# Fitting a helical minibinder to a halobacterial helix-turn-helix protein

How can two helices grip a surface where exposed hydrophobic side chains lie between an acidic loop and a glycine-rich turn bearing an arginine? Covering the greasy parts also risks stripping water from nearby charges and backbone groups. This is the problem an 80-residue minibinder faces on its target, a helix-turn-helix type 11 domain-containing protein from Halobacteria. Every structure and change in binding here is computed, with none measured.

Target: MGSDTTPGRKPRVSDDEILQLFRDTDDPVLSTAEVTDELSIKRSATYKRLSSLRDDGRLYNKQIGGRNTVWWLSE

Starting binder: SLKERILKAMIKALQAKYIAKLLKELAVLSKAYKKGLKKAGKAGRKAVDSANSIKFDAMLARLGKQYRAEVREAEIEVAD

Predicted structure:
Amino acid sequence: MGSDTTPGRKPRVSDDEILQLFRDTDDPVLSTAEVTDELSIKRSATYKRLSSLRDDGRLYNKQIGGRNTVWWLSE
Amino acid sequence: SLKERILKAMIKALQAKYIAKLLKELAVLSKAYKKGLKKAGKAGRKAVDSANSIKFDAMLARLGKQYRAEVREAEIEVAD
Repeated sequence: MGSDTTPGRKPRVSDDEILQLFRDTDDPVLSTAEVTDELSIKRSATYKRLSSLRDDGRLYNKQIGGRNTVWWLSE
Repeated sequence: SLKERILKAMIKALQAKYIAKLLKELAVLSKAYKKGLKKAGKAGRKAVDSANSIKFDAMLARLGKQYRAEVREAEIEVAD
């Protein structure tokens, strides 16, 4: 998702902004819940964005049953 | 600077240690989850999922606290 120039509409968080969250965190990993808390989108949208970044080789993840997944930078 | 390089190297080692410990504990939790699902069947899945999420959150909180304490100790050592 990229920036939106339409006045009065909230811009979508970019892939680079999501990755910067991981660079700025005090912890080596973030859960989907923790990333969702930082983003203004639904948890399912967070998971889709993080999965896309994983598929691009930018993140690793480990899923533990149900909805519990940890993510971390591959770099 | 030398201090920044030393600290960066120490933090990188701490991150690797943390991730290794996390993956080991996640494997244990994953095994327990699968066993619980098998025992509970489809009807009990919601309760097993909820219990697993509580354990997952608690594990992340505990390991994160340990990691942050170790990072702080490394920062103090480098500042000396």

Each variant is made from and compared with the reference, the best design so far. Residues belong to the binder unless marked as the target's.

## S to Q at position 30, S to D at position 50

Q: S30, in helix 1, rests against target I64, while S50, in helix 2, has no steady partner. What do these swaps do?

A: They give a far better predicted binder, which becomes the reference. Q30 keeps the contact and hydrogen-bonds to target K62 and the target Q63 backbone. D50 finds no steady partner, but either swap could contribute.

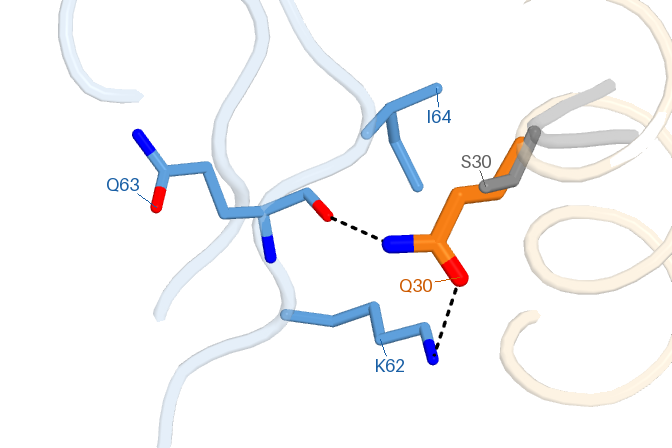
S to Q at position 30, with the old side chain gray, the new one orange and target K62, Q63 and I64 blue. These views use one predicted model apiece and draw its polar contacts as dashes; the discussion ignores those that don't recur across predictions.

## Y to N at position 18, L to Y at position 23, G to H at position 64

Q: In helix 1, Y18 covers target P28 and V29, and L23 meets target K62 and W72. G64, in helix 2, grazes target D27. How does replacing them fare?

A: The predicted effect is strongly negative. Y23 keeps both partners and H64 leans on target D27, but N18 hardly reaches target P28. Lost hydrophobic cover is one plausible cause.

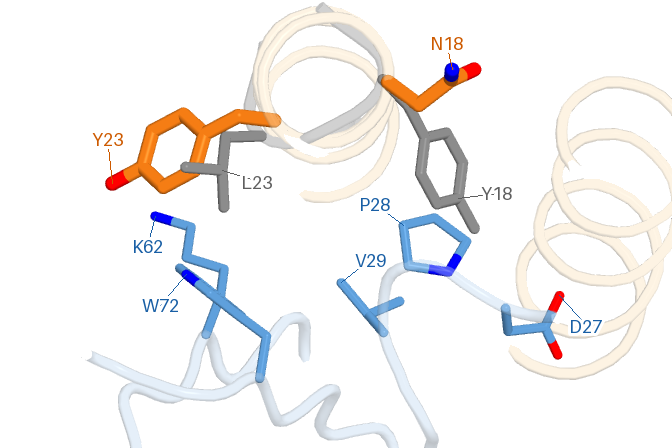
L to Y at position 23 and Y to N at position 18, with target D27, P28, V29, K62 and W72.

## Q to S at position 30

Q: Q30 hydrogen-bonds to target K62 and Q63. What if serine returns?

A: This is predicted to diminish binding. S30 still touches target I64 but seems too short for those bonds, and helix 1's Y33 loses its backbone bond with target G66.

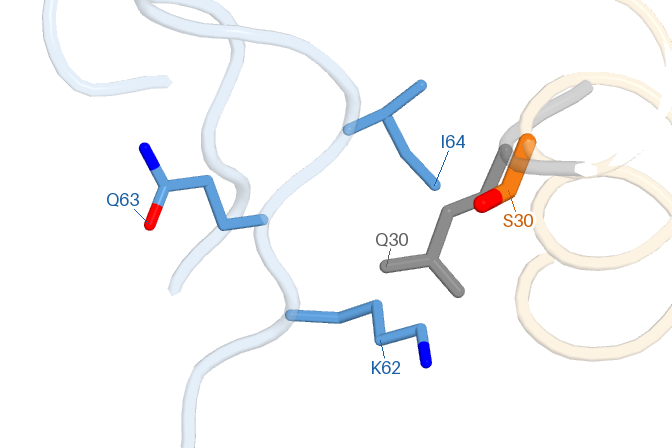
Q to S at position 30, with target K62, Q63 and I64.

## Q to M at position 15, L to I at position 26, F to N at position 56

Q: In helix 1, Q15 touches target P28, and L26 target I64 and V70. Helix 2's F56 nestles among target S31, I64, N68, T69 and V70. What follows?

A: The variant is a poorer predicted binder. M15 adds target W72, I26 trades target V70 for K62, and N56 retains only target I64. Losing the broadly packed ring is the likeliest cause, though it is not isolated.

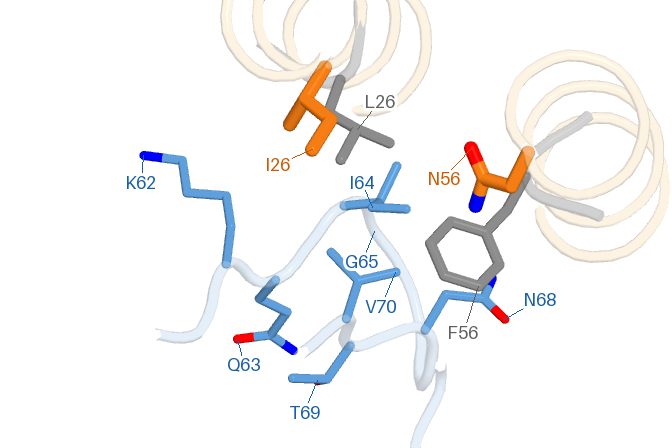
F to N at position 56 and L to I at position 26, with target K62, I64, N68 and V70.

## L to G at position 26, Q to S at position 30, N to T at position 52

Q: L26 contacts target I64 and V70, Q30 bonds to target K62 and Q63, and helix 2's N52 skims target I64, G65 and N68. What happens when all three change?

A: The combination is predicted to boost binding and becomes the reference. G26 and T52 scarcely meet the target, but S30 hydrogen-bonds to the target I64 backbone. Since serine alone is unfavorable, removing leucine's bulk may let helix 1 settle where a short donor reaches.

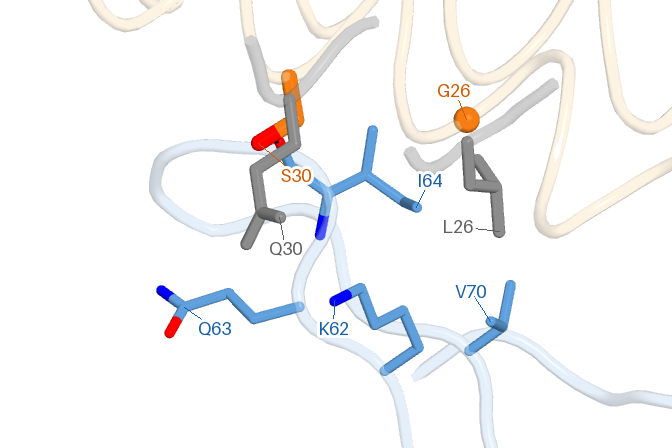
Q to S at position 30 and L to G at position 26, with target K62, Q63, I64 and V70.

## R to K at position 68

Q: R68, in helix 2, forms a salt bridge with target D27. How does lysine compare?

A: The predicted effect is neutral, and the reference stays. K68 keeps the bridge, so either positive side chain appears to serve.

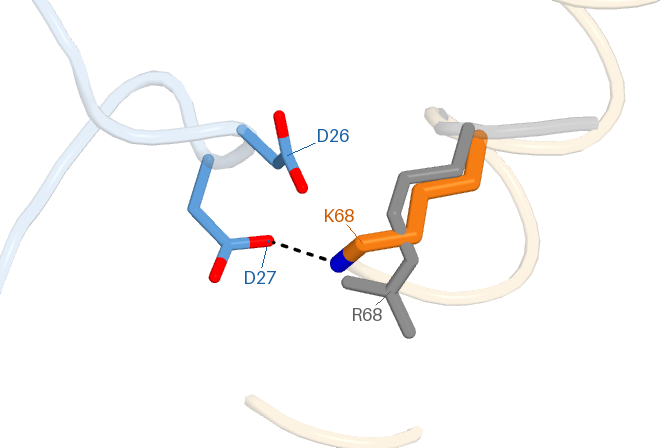
R to K at position 68, with target D26 and D27.

## L to P at position 22, Y to L at position 33

Q: Along helix 1, L22 sits on target V29 and V70, while Y33 covers target G65 and G66, bonding to the latter's backbone. What results?

A: This is a far poorer predicted binder, with no reliable placement from which to read contacts. Proline lacks a backbone NH and may disrupt the helix, and losing tyrosine could also matter.

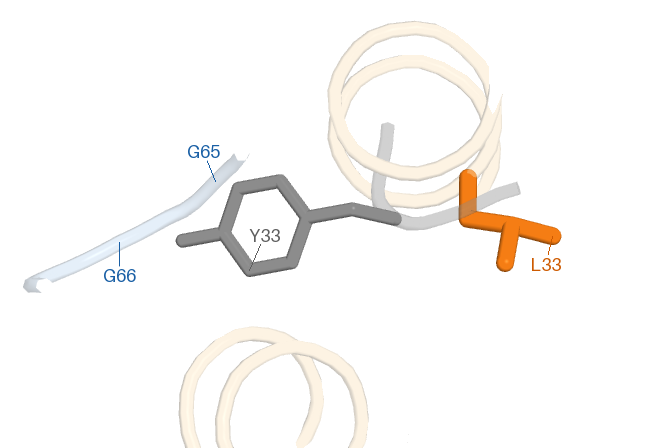
Y to L at position 33, laid onto the reference's pose, with target G65 and G66.

## Y to R at position 67

Q: Y67, in helix 2, lies against target D27 and P28. How does arginine fare beside this acidic loop?

A: The predicted effect is negative, although R67 forms salt bridges with target D26 and D27 and still touches target P28. The contacts do not explain this, but exposed charge pairs may be worth less than a ring's packing.

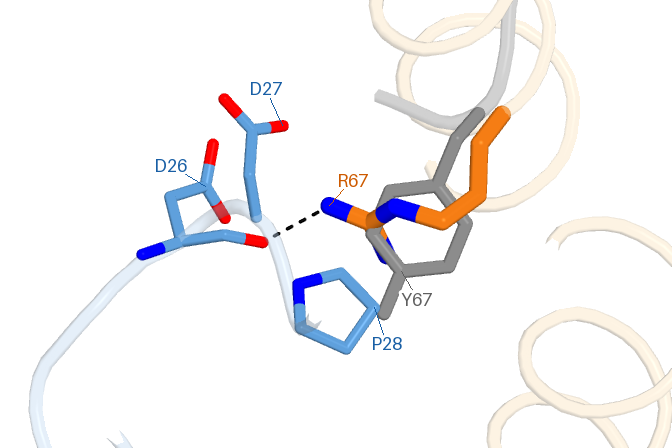
Y to R at position 67, with target D26, D27 and P28.

## Q to L at position 15, Y to F at position 18, S to V at position 30

Q: Q15 touches target P28, Y18 covers target P28 and V29, and S30 bonds to the target I64 backbone. What do nonpolar replacements do?

A: They are predicted to diminish binding greatly. All three keep their packing partners, but V30 has no hydroxyl for the bond. Y33's backbone bond and a salt bridge between D50 and target R67 also disappear, suggesting that polar contacts help seat the binder.

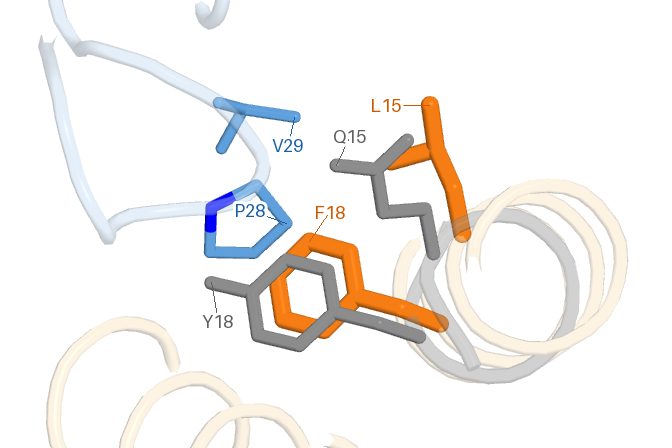
Y to F at position 18 and Q to L at position 15, with target P28 and V29.

## L to I at position 22

Q: L22 rests on target V29 and V70. Does moving its branch point matter?

A: The predicted effect is positive, making this the reference. I22 keeps both partners and adds target P28, whose backbone now accepts a hydrogen bond from Q15. With size unchanged, shape probably explains the gain.

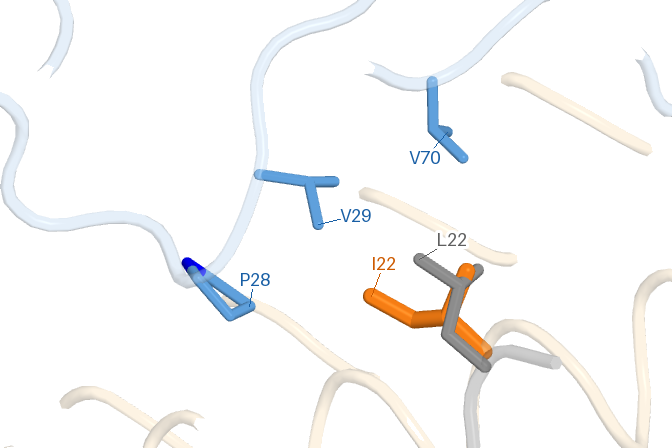
L to I at position 22, with target P28, V29 and V70.

## S to D at position 53

Q: S53, in helix 2, hydrogen-bonds to target R67 and N68. What does a negative charge do here?

A: Predicted binding is about the same, so serine stays. D53 forms a salt bridge with target R67 and still bonds to target N68. The cost of dehydrating the charge may cancel any benefit.

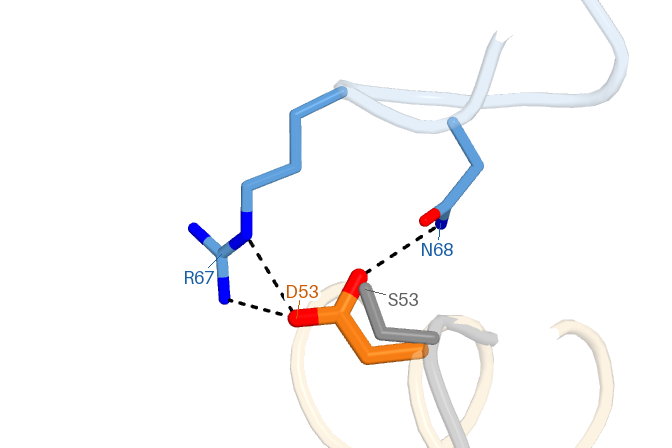
S to D at position 53, with target R67 and N68.

## Y to L at position 33, F to Y at position 56

Q: Y33 covers target G65 and G66, and F56 spans target S31, I64, N68, T69 and V70. What if both change?

A: A much poorer predicted binder results. L33 only brushes the glycines and loses the backbone bond. Y56 bonds to the target I64 backbone but leaves target S31, T69 and V70. The uncovered turn, the shifted ring or both may be responsible.

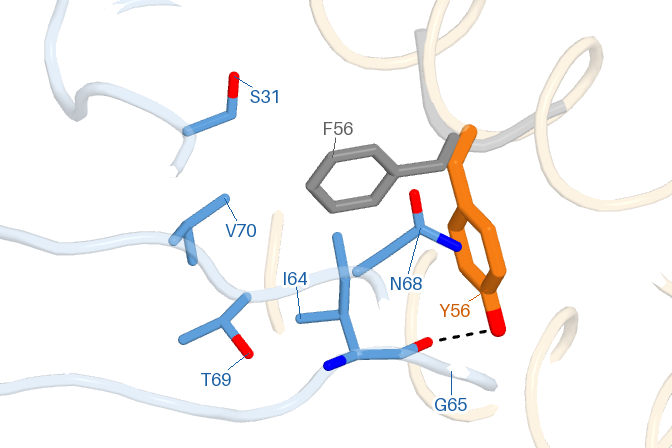
F to Y at position 56, with target S31, I64, G65, N68, T69 and V70.

## S to D at position 30, A to K at position 43, Y to F at position 67

Q: S30 bonds to the target I64 backbone, helix 2's A43 has no steady partner, and Y67 lines target D26, D27 and P28. How does this trio of swaps fare?

A: The predicted effect is neutral, and none is kept. D30 bonds to the target G65 backbone instead, K43 stays clear, and F67 preserves the packing. One backbone bond may substitute for another.

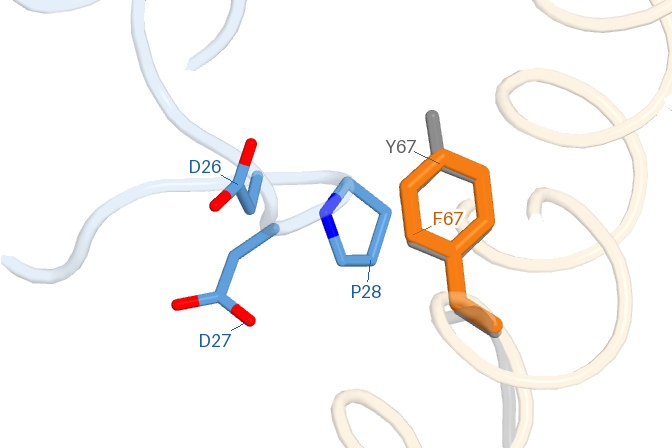
Y to F at position 67, with target D26, D27 and P28.

## Q to R at position 15

Q: Q15 touches target P28 and bonds to its backbone. What does arginine change?

A: Predicted binding holds level, and glutamine stays. R15 keeps those contacts and adds a bond to the target D27 backbone, perhaps too exposed to count for much.

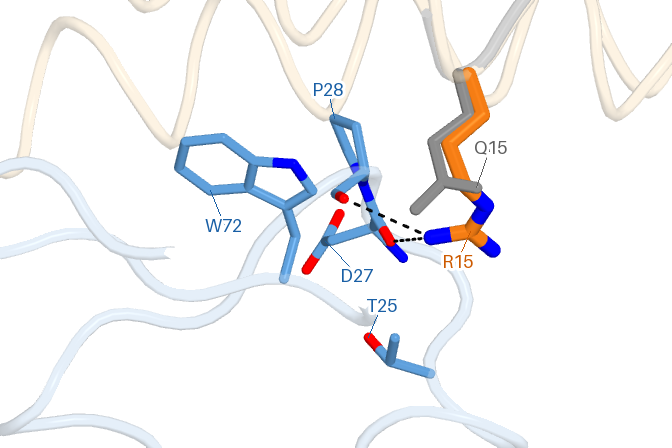
Q to R at position 15, with target T25, D27, P28 and W72.

## I to V at position 19, D to E at position 50, Y to V at position 67

Q: Helix 1's I19 meets target V29 and W72, D50 pairs with target R67, and Y67 lines the acidic loop. What does resizing them do?

A: It is predicted to diminish binding sharply. V19 trades target V29 for P28, E50 loses the salt bridge, and V67 keeps only target P28. Any of these could contribute.

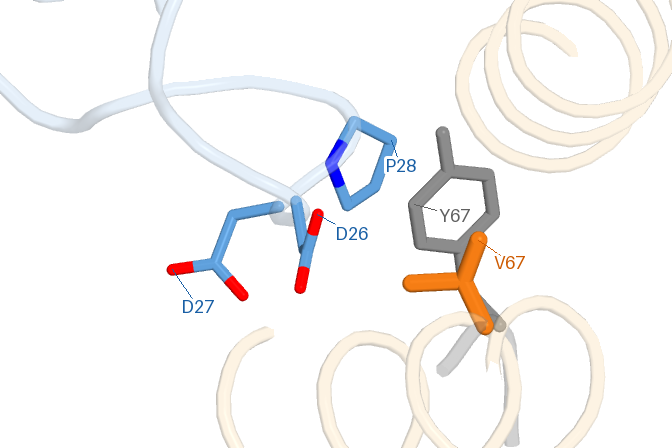
Y to V at position 67, with target D26, D27 and P28.

## D to T at position 49, S to E at position 53, R to Y at position 68

Q: Along helix 2, D49 grazes target R67 and N68, S53 bonds to both, and R68 pairs with target D27. What does rearranging the charges do?

A: Predicted binding barely moves, and the reference stands. T49 has no steady contact, E53 replaces D50 as the partner of target R67, and Y68 only rests on target D26. The bridge from position 68 seems dispensable in this combination.

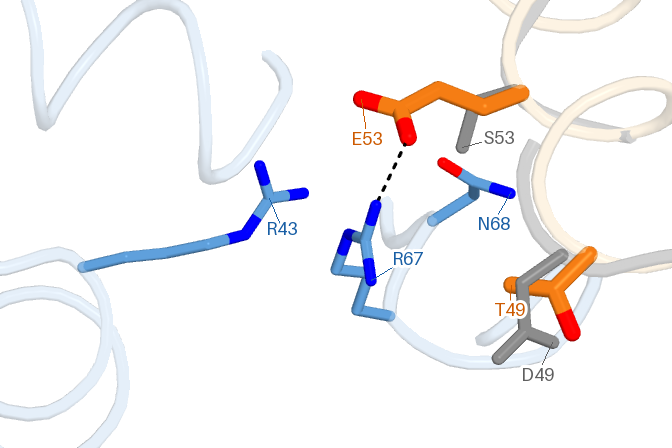
S to E at position 53 and D to T at position 49, with target R43, R67 and N68.

## L to V at position 29

Q: L29, in helix 1, leans on target I64. How does a shorter side chain compare?

A: It gives an equivalent predicted binder and is not kept. Valine reaches the same partner, which apparently suffices.

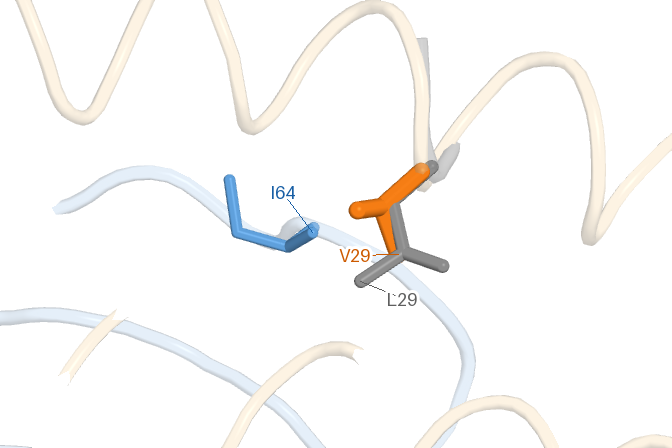
L to V at position 29, with target I64.

## Y to F at position 67

Q: Y67 lies along target D26, D27 and P28. Does its hydroxyl matter?

A: The predicted effect is neutral, so tyrosine stays. F67 keeps the same contacts, suggesting that the ring does the work.

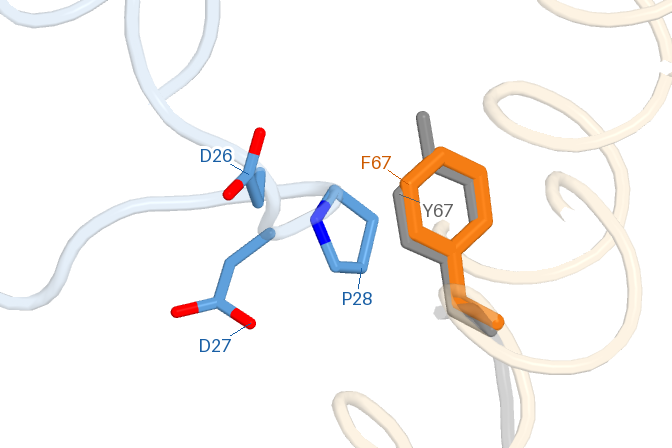
Y to F at position 67, with target D26, D27 and P28.

## I to M at position 19

Q: I19 sits against target V29 and W72. How does an unbranched chain fare?

A: The variant is a poorer predicted binder. M19 keeps both partners, but I22 loses target V70 and L23 loses target W72. Flexible methionine may support the neighboring packing less well.

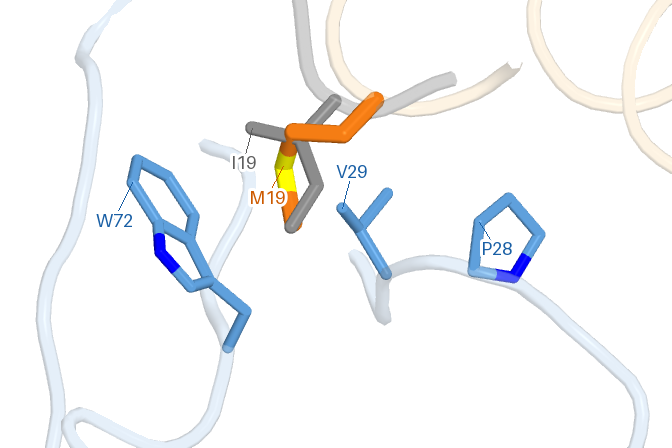
I to M at position 19, with target P28, V29 and W72.

## What this target wants

The best design, a far better predicted binder than the start, carries L to I at position 22, L to G at position 26, S to D at position 50 and N to T at position 52. Its interface is confidently modelled.

Final binder: SLKERILKAMIKALQAKYIAKILKEGAVLSKAYKKGLKKAGKAGRKAVDDATSIKFDAMLARLGKQYRAEVREAEIEVAD

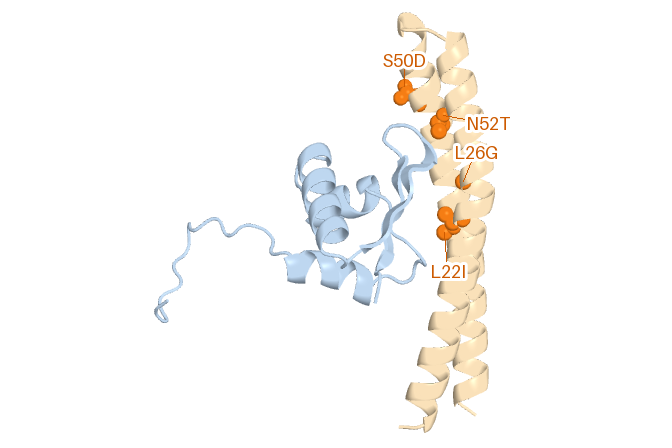
The final complex, with the target pale blue, the binder pale orange and side chains that differ from the start as orange spheres.

The predictions favor a hydrophobic center, with isoleucines at positions 19 and 22 over target P28, V29, V70 and W72, and F56 against the strands. They also favor rings on the loops: Y33 on the target's glycine turn, Y18 on target P28, and tyrosine or phenylalanine at position 67. The evidence for positions 18, 33 and 56 comes only from combined swaps.

Around that center, they favor a hydrogen-bonding side chain at position 30, such as serine paired with G26, and an acidic residue within reach of target R67. Positions 15, 29, 53 and 68 tolerate some variation. The predictions argue against arginine at position 67 and methionine at position 19 and, less directly, against proline within helix 1, a nonpolar position 30, and trading interface rings for smaller side chains.